# Nanobody substitutions against a CHY-type domain protein

The site on this CHY-type domain-containing protein from Bacillales posed a mixed chemical problem. A strand offered backbone groups for hydrogen bonding, while the adjoining loop placed nonpolar side chains among acidic and basic ones. A binder had to cover the greasy patches without leaving the polar groups cut off from water and short of partners.

Target sequence: MKIYGFPVDEQGRCKHYYGQNDIVSIKFKCCRKYYPCYKCHKEAAKHHTELWRKEEFHKKAILCGECKHEISIESYLRNGKCHHCTAFFNPHCSKHYHLYFDSTE

Starting nanobody sequence: EVQLLESGGGEVQPGGSLRLSCAASGFTLSTLTTSWYRQAPGKQREWVSVILPDGTTLYAESVKGRFTISRDNAKNTLYLQMSSLRAEDTAVYYCTSLSLVGEELVIENTYWGQGTLVTVKP

The two are predicted to dock like this:
Amino acid sequence: MKIYGFPVDEQGRCKHYYGQNDIVSIKFKCCRKYYPCYKCHKEAAKHHTELWRKEEFHKKAILCGECKHEISIESYLRNGKCHHCTAFFNPHCSKHYHLYFDSTE
Amino acid sequence: EVQLLESGGGEVQPGGSLRLSCAASGFTLSTLTTSWYRQAPGKQREWVSVILPDGTTLYAESVKGRFTISRDNAKNTLYLQMSSLRAEDTAVYYCTSLSLVGEELVIENTYWGQGTLVTVKP
């Protein structure tokens, strides 16, 4: 699995966010590539960001940096951890969900 | 062939210091992102520190102010200077490096050493 942008390790920590639980990478709808964070996509990608819509939340667009399994957006938004390996994700990521996902109908 | 070899581990009293080394062969350290990780018995592996090609250093909160990562480009060696050691620093310490490919800085490969044991006596 390839991680784009500015990762600093294989688990998806990047130069912008490098805490112990910063192990989530997001597949961006616009390019279908995994980036560690919104800032990585903004700085590295040469195109606009397109948000996943609520009817698409069943799609697997979340990469767990611990076990490398893909997770649905719905499962990620519901849980603060990986349902495959139980690794905890950074709870502060919820402040940035609107940069990736559009929960409006 | 890419190889990373850690050394410098051992037993130390609380408050003591050690310097870990990671000798690289098969590639040039200064062109890659290189890191230290550690794993205590029965615990998950923990990220410790990284040095980027441009020399920028980042540290986990648990080691800030006590550990210093550095690189000697002439010796192609990564270092971790540890001071004010505590019992919770006891772990096997690993050196890693990232192989980057392409314009978008895609991670292609991650390389790991075999580890060096640091024991801080209670």

All structures and outcomes here were computed rather than measured, so they are plausible but untested predictions. Numbering is sequential along each chain and follows no antibody scheme. Each trial made substitutions in the binder, starting from the best design so far, and was judged against that design.

## 1. L52I

Leu52, in the binder's CDR2, only grazed target Val8. With L52I, the binder was predicted to hold the target about as firmly. Isoleucine remained just as marginal, which probably explained the indifference. The starting design was retained.

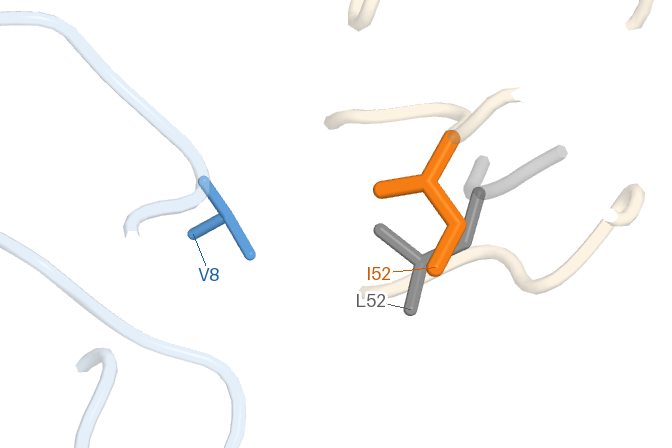
L52I beside target Val8, with the old side chain in gray, the new one in orange and the target in blue. The close-ups each come from a single predicted structure, whose polar contacts are dashed; some don't hold up in repeat predictions, and the text doesn't count them.

## 2. L58Y and E108G

Binder Leu58 in CDR2 rested on target Tyr18, while Glu108 in CDR3 had no steady partner. The predicted effect of L58Y and E108G on binding was positive, and both were carried forward.

Tyr58 reached target Val8 and Lys15 as well as Tyr18, and Gly108 made no lasting contact. Elsewhere, binder Glu104 gained a salt bridge to target Lys2 and binder Leu105 a backbone hydrogen bond to target Ile3, although some other packing was lost. Either broader coverage by the ring or a better-seated CDR3 could have accounted for the gain.

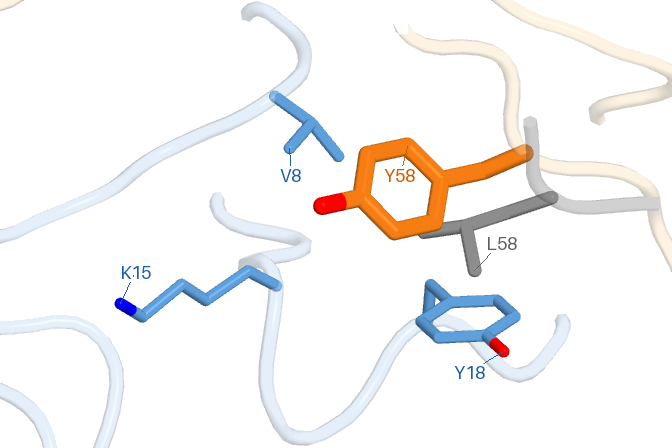
L58Y with target Val8, Lys15 and Tyr18.

## 3. Y58V and T110Y

Binder Tyr58 covered target Val8, Lys15 and Tyr18, and binder Thr110 hydrogen-bonded to target Glu10. Under the Y58V and T110Y variant, the modelled interaction was strongly disfavoured. No reliable pose emerged, so contacts could not explain the result or assign it to either substitution.

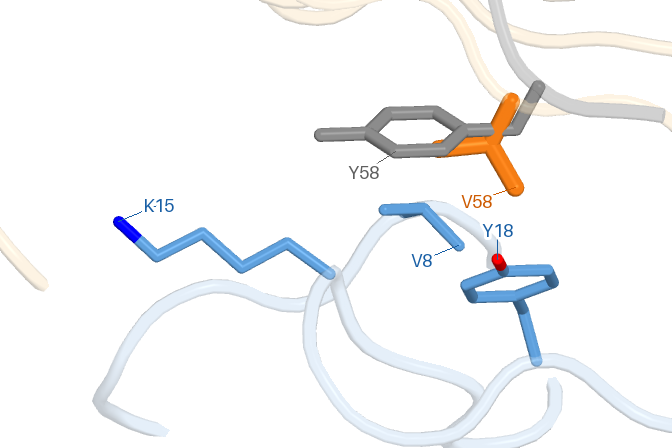
Y58V with target Val8, Lys15 and Tyr18.

## 4. I107M and T110N

Binder Ile107 lay against target Met1, Ile3 and Lys68, and binder Thr110 against target Glu10. With I107M and T110N, the binder was predicted to hold the target less firmly.

Met107 kept its predecessor's contacts and added target Glu10, but Asn110 scarcely reached that glutamate. Binder Val106 also left target Lys2. Losing threonine's hydrogen bond was a plausible cost, though the methionine may have contributed.

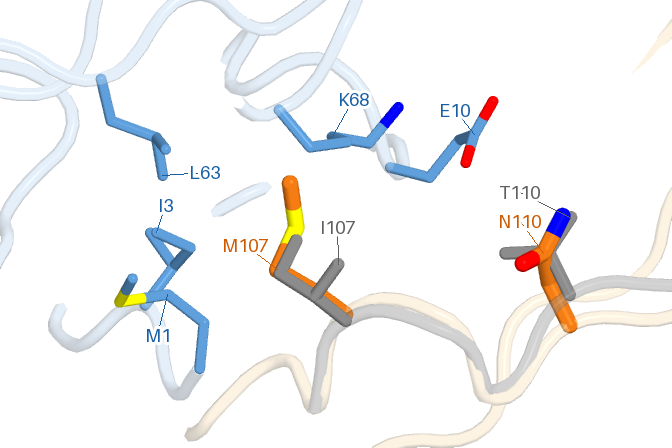
I107M and T110N with target Met1, Ile3, Glu10, Leu63 and Lys68.

## 5. Y58L

Y58L put leucine back where binder Tyr58 spanned target Val8, Lys15 and Tyr18. Its computed effect on binding was neutral, so tyrosine stayed.

Leu58 touched only Tyr18, but binder Thr33 regained target Val8, and the backbones of binder Gly108 and Asn109 bonded to target Glu10. Because this variant differed from the start only by E108G, glycine appeared sufficient for the gain in trial 2.

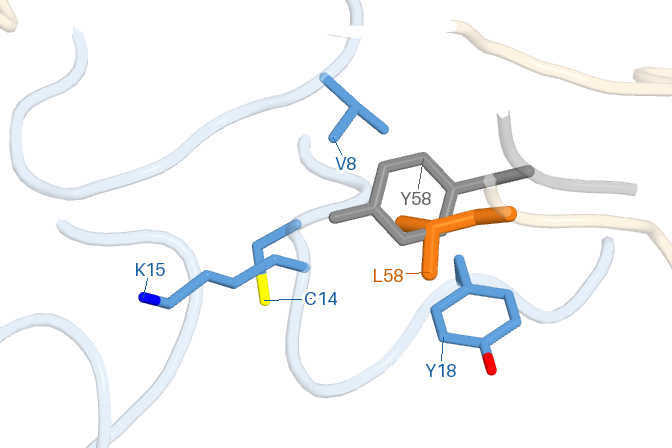
Y58L with target Val8, Cys14, Lys15 and Tyr18.

## 6. S99R and E103F

In CDR3, Ser99 had no stable contact and Glu103 merely brushed target Gly5 and Pro7. Under the S99R and E103F variant, the predicted interaction was favoured, and this became the best design so far.

Phe103 settled against target Gly5, Phe6 and Ala44, with a main-chain hydrogen bond to Gly5. Binder Leu100 met target Pro7, and the backbones of binder Gly108 and Asn109 engaged target Glu10. An aromatic ring probably suited this nonpolar patch better than a carboxylate. Arg99 found no steady partner, but an indirect contribution could not be excluded.

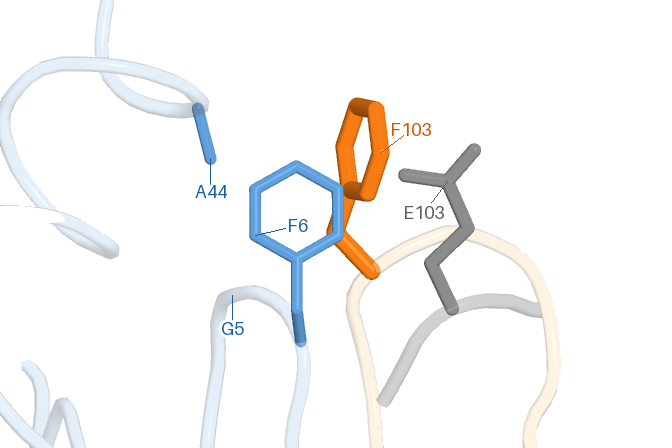
E103F with target Gly5, Phe6 and Ala44.

## 7. Y59F

Tyr59 in CDR2 made only glancing contact with target Tyr18. With Y59F, the modelled binder held the target about as firmly, and the substitution was not kept. Phe59 was equally peripheral, suggesting that the hydroxyl did little for the interface.

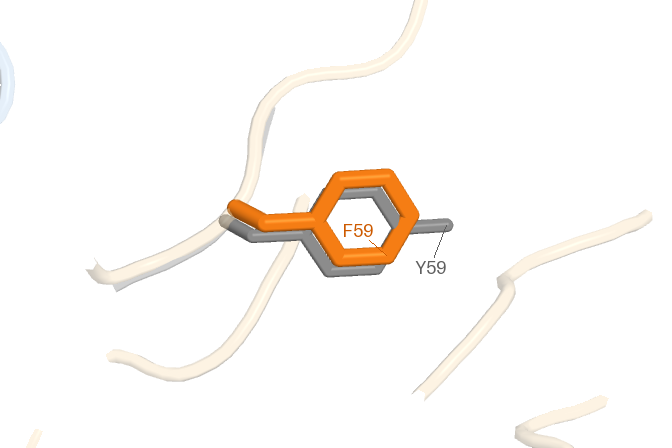
Y59F, with no target residue near enough to be drawn.

## 8. T33W and I107V

Thr33 in CDR1 skimmed target Val8, while binder Ile107 contacted target Met1, Ile3 and Lys68. The predicted effect of T33W and I107V on binding was negative.

Trp33 leaned on Val8, and Val107 kept the same partners. However, binder Leu100 left target Pro7, binder Phe103 lost its packing against target Gly5, and binder Gly108 lost its bond to target Glu10. Either size change might have unsettled CDR3.

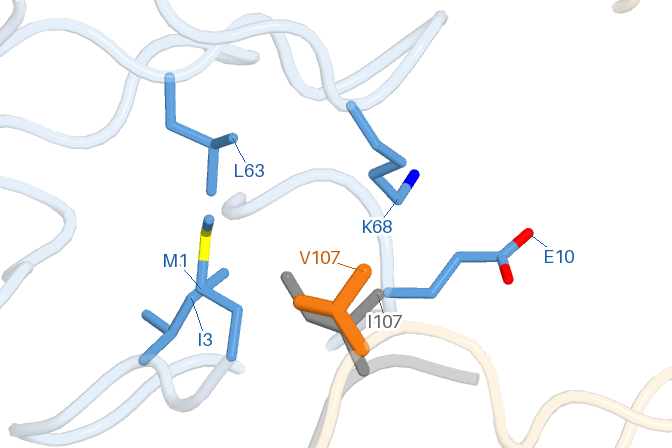
I107V with target Met1, Ile3, Glu10, Leu63 and Lys68.

## 9. L100W and E104N

Binder Leu100 touched target Pro7, and binder Glu104 lay on target Tyr4 while forming a salt bridge with Lys2. Under the L100W and E104N variant, the computed interaction was disfavoured.

Trp100 still met Pro7 and Asn104 still met Tyr4, but the salt bridge disappeared, as did backbone bonds from binder Phe103, Gly108 and Asn109. The missing charge, the bulky indole or both may have been responsible.

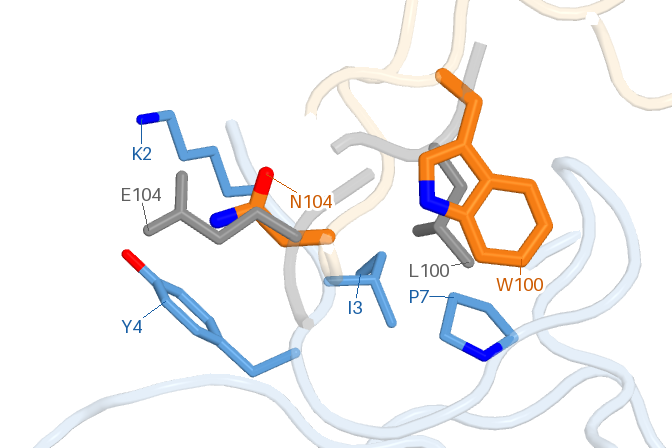
L100W and E104N with target Lys2, Ile3, Tyr4 and Pro7.

## 10. Y58L

Binder Tyr58 still contacted target Val8, Lys15 and Tyr18, now in a design carrying Arg99 and Phe103. With Y58L, the binder was predicted to hold the target more firmly, and leucine was carried forward.

Leu58 kept Lys15 and Tyr18 but gave up Val8, so the contacts did not readily explain the gain. The same substitution had been neutral in trial 5, suggesting that its value depended on the rest of the binder.

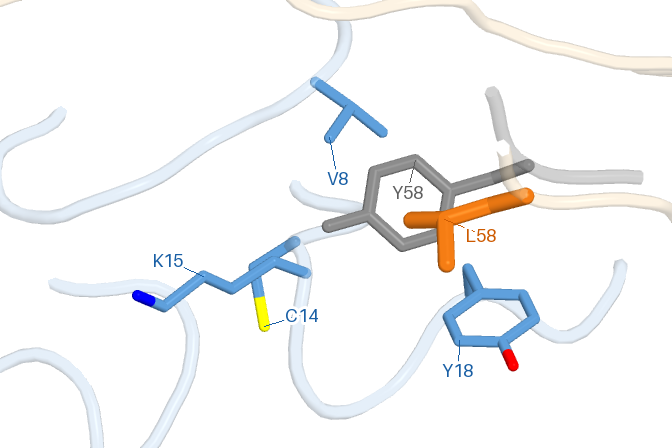
Y58L among target Val8, Cys14, Lys15 and Tyr18.

## 11. F103E and G108K

Binder Phe103 covered target Gly5, Phe6 and Ala44, and the backbone of binder Gly108 bonded to target Glu10. The modelled effect of F103E and G108K on binding was strongly negative.

Neither new residue kept a steady contact. Binder Leu105 and Asn109 also lost their hold on target Glu10, and binder Ile107 left target Ile3. The disturbance seemed to spread along CDR3, though the share of each substitution was unclear.

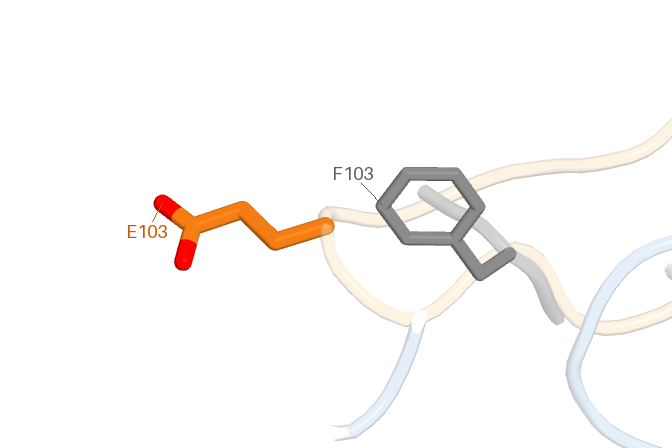
F103E, with the old binder overlaid on the new pose and no target residue near enough to be drawn.

## 12. F103E and N109R

Binder Phe103 occupied the patch around target Phe6, while binder Asn109 bonded through its backbone to target Glu10. Under the F103E and N109R variant, the predicted interaction was strongly disfavoured.

Arg109 preserved that bond, whereas Glu103 only brushed target Gly5. Losing the ring's packing and the main-chain bond to Gly5 was the likelier cause, although arginine was not tested alone.

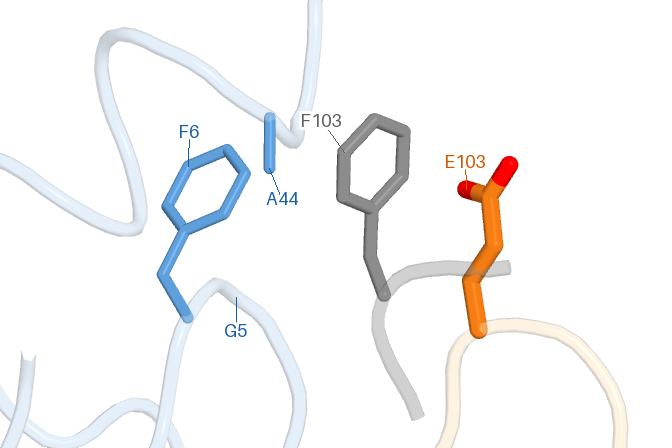
F103E with target Gly5, Phe6 and Ala44.

## 13. G108H

Binder Gly108 engaged target Glu10 through its backbone. With G108H, the binder was expected to hold the target far less firmly.

His108 had no steady partner, binder Leu105 and Asn109 lost their contacts with Glu10, and binder Phe103 lost its packing against target Gly5. Glutamate and lysine had also found no partner here. The loop probably needed the close approach or unusual backbone angles that glycine allows.

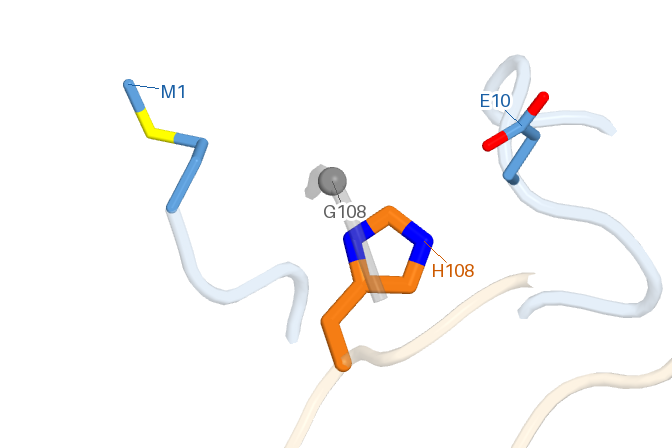
G108H with target Met1 and Glu10, the old binder overlaid on the new pose.

## 14. F103G

F103G removed the binder ring that lay on target Gly5, Phe6 and Ala44. Its predicted effect on binding was negative.

Gly103 only skimmed target Ile3, Tyr4 and Gly5, and the main-chain bond was lost. Binder Leu100 also left target Pro7. This single substitution supported a role for phenylalanine itself, probably both in burying surface and in positioning the nearby backbone.

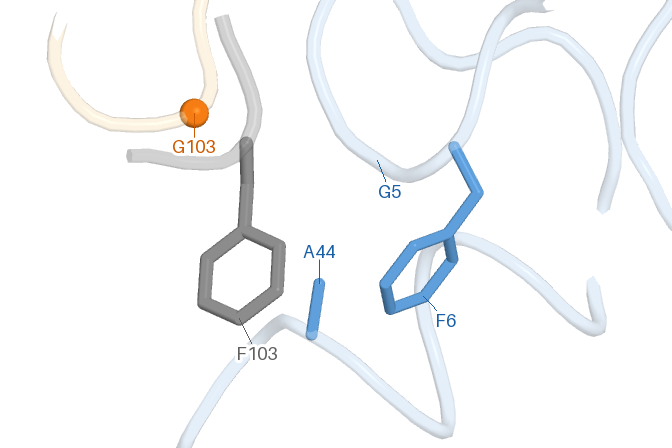
F103G with target Gly5, Phe6 and Ala44.

## 15. L58F

Binder Leu58 sat against target Lys15 and Tyr18. Under the L58F variant, the modelled interaction was disfavoured. Phe58 had the same partners, so the contacts offered no explanation. Together with trial 10, the result suggested that leucine fitted better than an aromatic ring in this version of the binder.

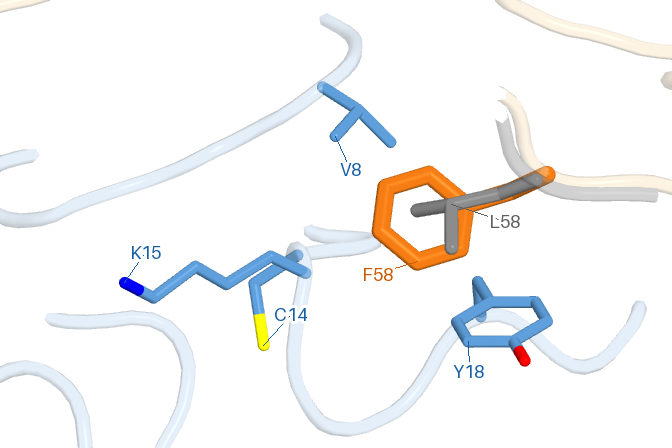
L58F with target Val8, Cys14, Lys15 and Tyr18.

## 16. V50Q and L105D

Val50 in CDR2 touched target Val8. Binder Leu105 lay against target Pro7 and Glu10 and paired with the backbone of Ile3. With V50Q and L105D, the binder was predicted to hold the target far less firmly.

The complex could not be modelled with confidence, leaving the new contacts unknown. Both substitutions put polar groups in place of nonpolar packing, and aspartate might also have repelled target Glu10, but neither was isolated.

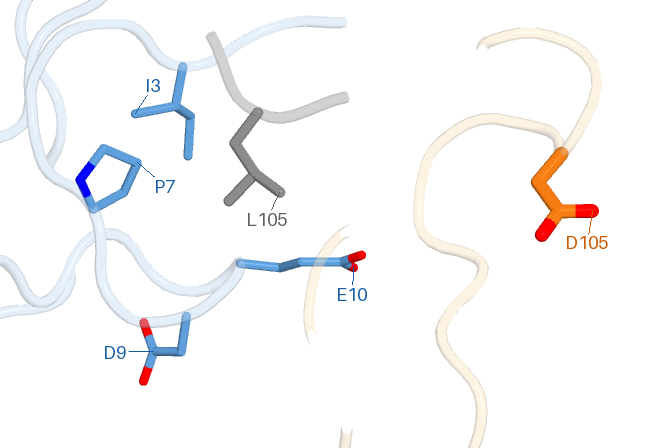
L105D with target Ile3, Pro7, Asp9 and Glu10, the variant overlaid on the earlier design's pose.

## 17. T110N

Binder Thr110 nestled against target Glu10 and hydrogen-bonded to it through both backbone and side chain. The computed effect of T110N on binding was strongly negative.

Asn110 kept the packing and a side-chain bond but lost the backbone bond. Threonine's short, branched shape probably let both bonds form together. The penalty had been smaller in trial 4, where the surrounding sequence differed.

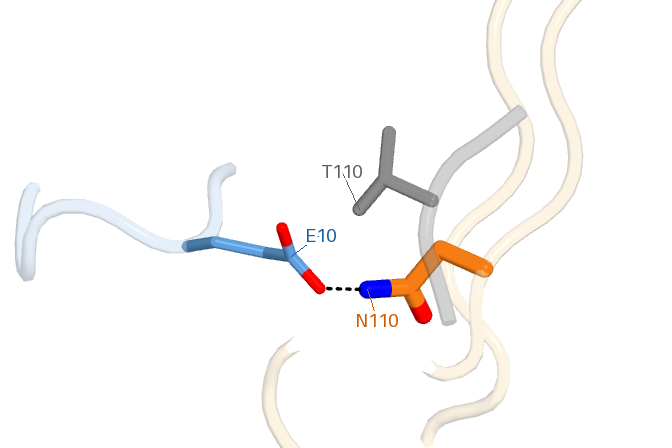
T110N with target Glu10.

## 18. E104D and L105I

Binder Glu104 contacted target Lys2 and Tyr4, and binder Leu105 met target Ile3, Pro7 and Glu10. Under the E104D and L105I variant, the predicted interaction was disfavoured.

Asp104 kept Tyr4 but lost the salt bridge to Lys2. Ile105 kept its partners and added target Asp9, while binder Phe103 lost its backbone bond to target Gly5. Aspartate was probably too short to reach the lysine, although isoleucine's branching might also have shifted the loop.

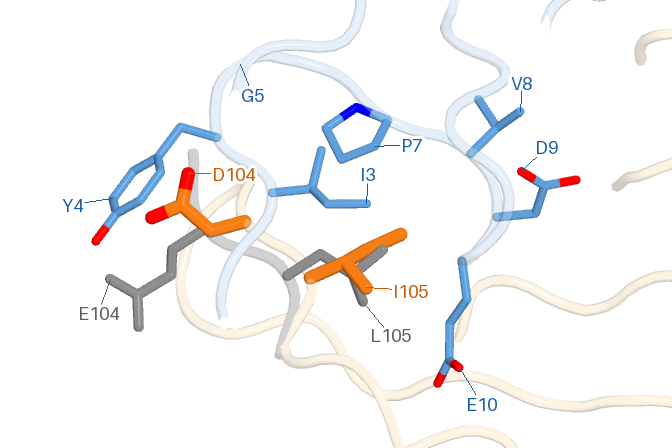
E104D and L105I with target Ile3, Tyr4, Gly5, Pro7, Val8, Asp9 and Glu10.

## 19. T110K

Binder Thr110 held target Glu10 through its hydroxyl and its backbone. With T110K, the modelled binder held the target far less firmly. Lys110 formed a salt bridge with Glu10 but lost threonine's hydrogen bonds. Complementary charge apparently could not replace that close-range geometry.

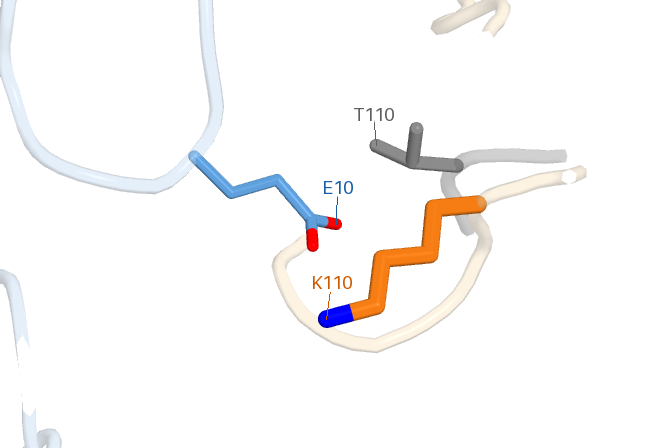
T110K with target Glu10.

## The best design and what the target wants

The best design overall came from trial 10 and differed from the start by S99R, E103F and E108G. Its predicted binding ranked far above that of the start, and its interface was modelled with confidence.

Final sequence: EVQLLESGGGEVQPGGSLRLSCAASGFTLSTLTTSWYRQAPGKQREWVSVILPDGTTLYAESVKGRFTISRDNAKNTLYLQMSSLRAEDTAVYYCTSLRLVGFELVIGNTYWGQGTLVTVKP

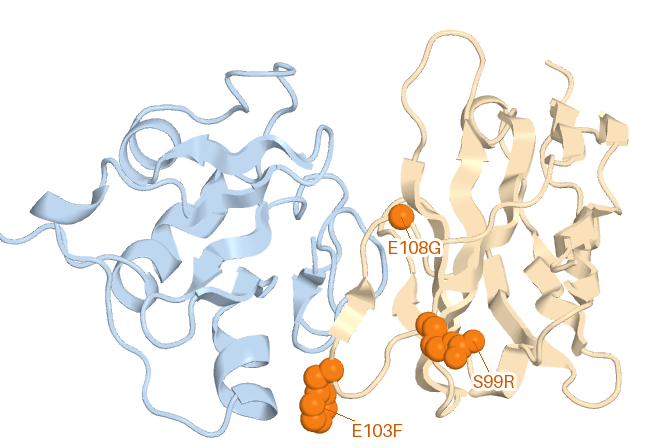
The final complex, with the target in pale blue, the binder in pale orange and the side chains that differ from the start as orange spheres.

The predictions favoured a CDR3 that paired with the target's backbone, joining binder Phe103, Leu105 and Ile107 to target Gly5, Ile3 and Met1, respectively. They preferred phenylalanine at binder position 103 for the patch around target Phe6, and apparently glutamate at 104 for its reach to target Lys2. Around target Glu10, they favoured glycine at binder position 108 and threonine at 110, with the intervening backbone also bonding. Aliphatic side chains at 100, 105 and 107 supplied packing, although alternatives were tried only in pairs.

Outside CDR3, binder Thr33 and Val50 covered target Val8, and leucine at 58 suited target Lys15 and Tyr18. Framework Tyr37 bonded to target Asp9, and framework Trp47 met target Arg13, Tyr18 and Gln20, but neither was varied. Binder positions 52 and 59 tolerated conservative substitutions.

The predictions argued against adding a bulky side chain at 108, removing the ring at 103, or replacing Thr110, even with a residue able to form a salt bridge. With less certainty, they also argued against shortening or neutralising Glu104, making positions 50 and 105 polar, or introducing tryptophan at 33 or 100.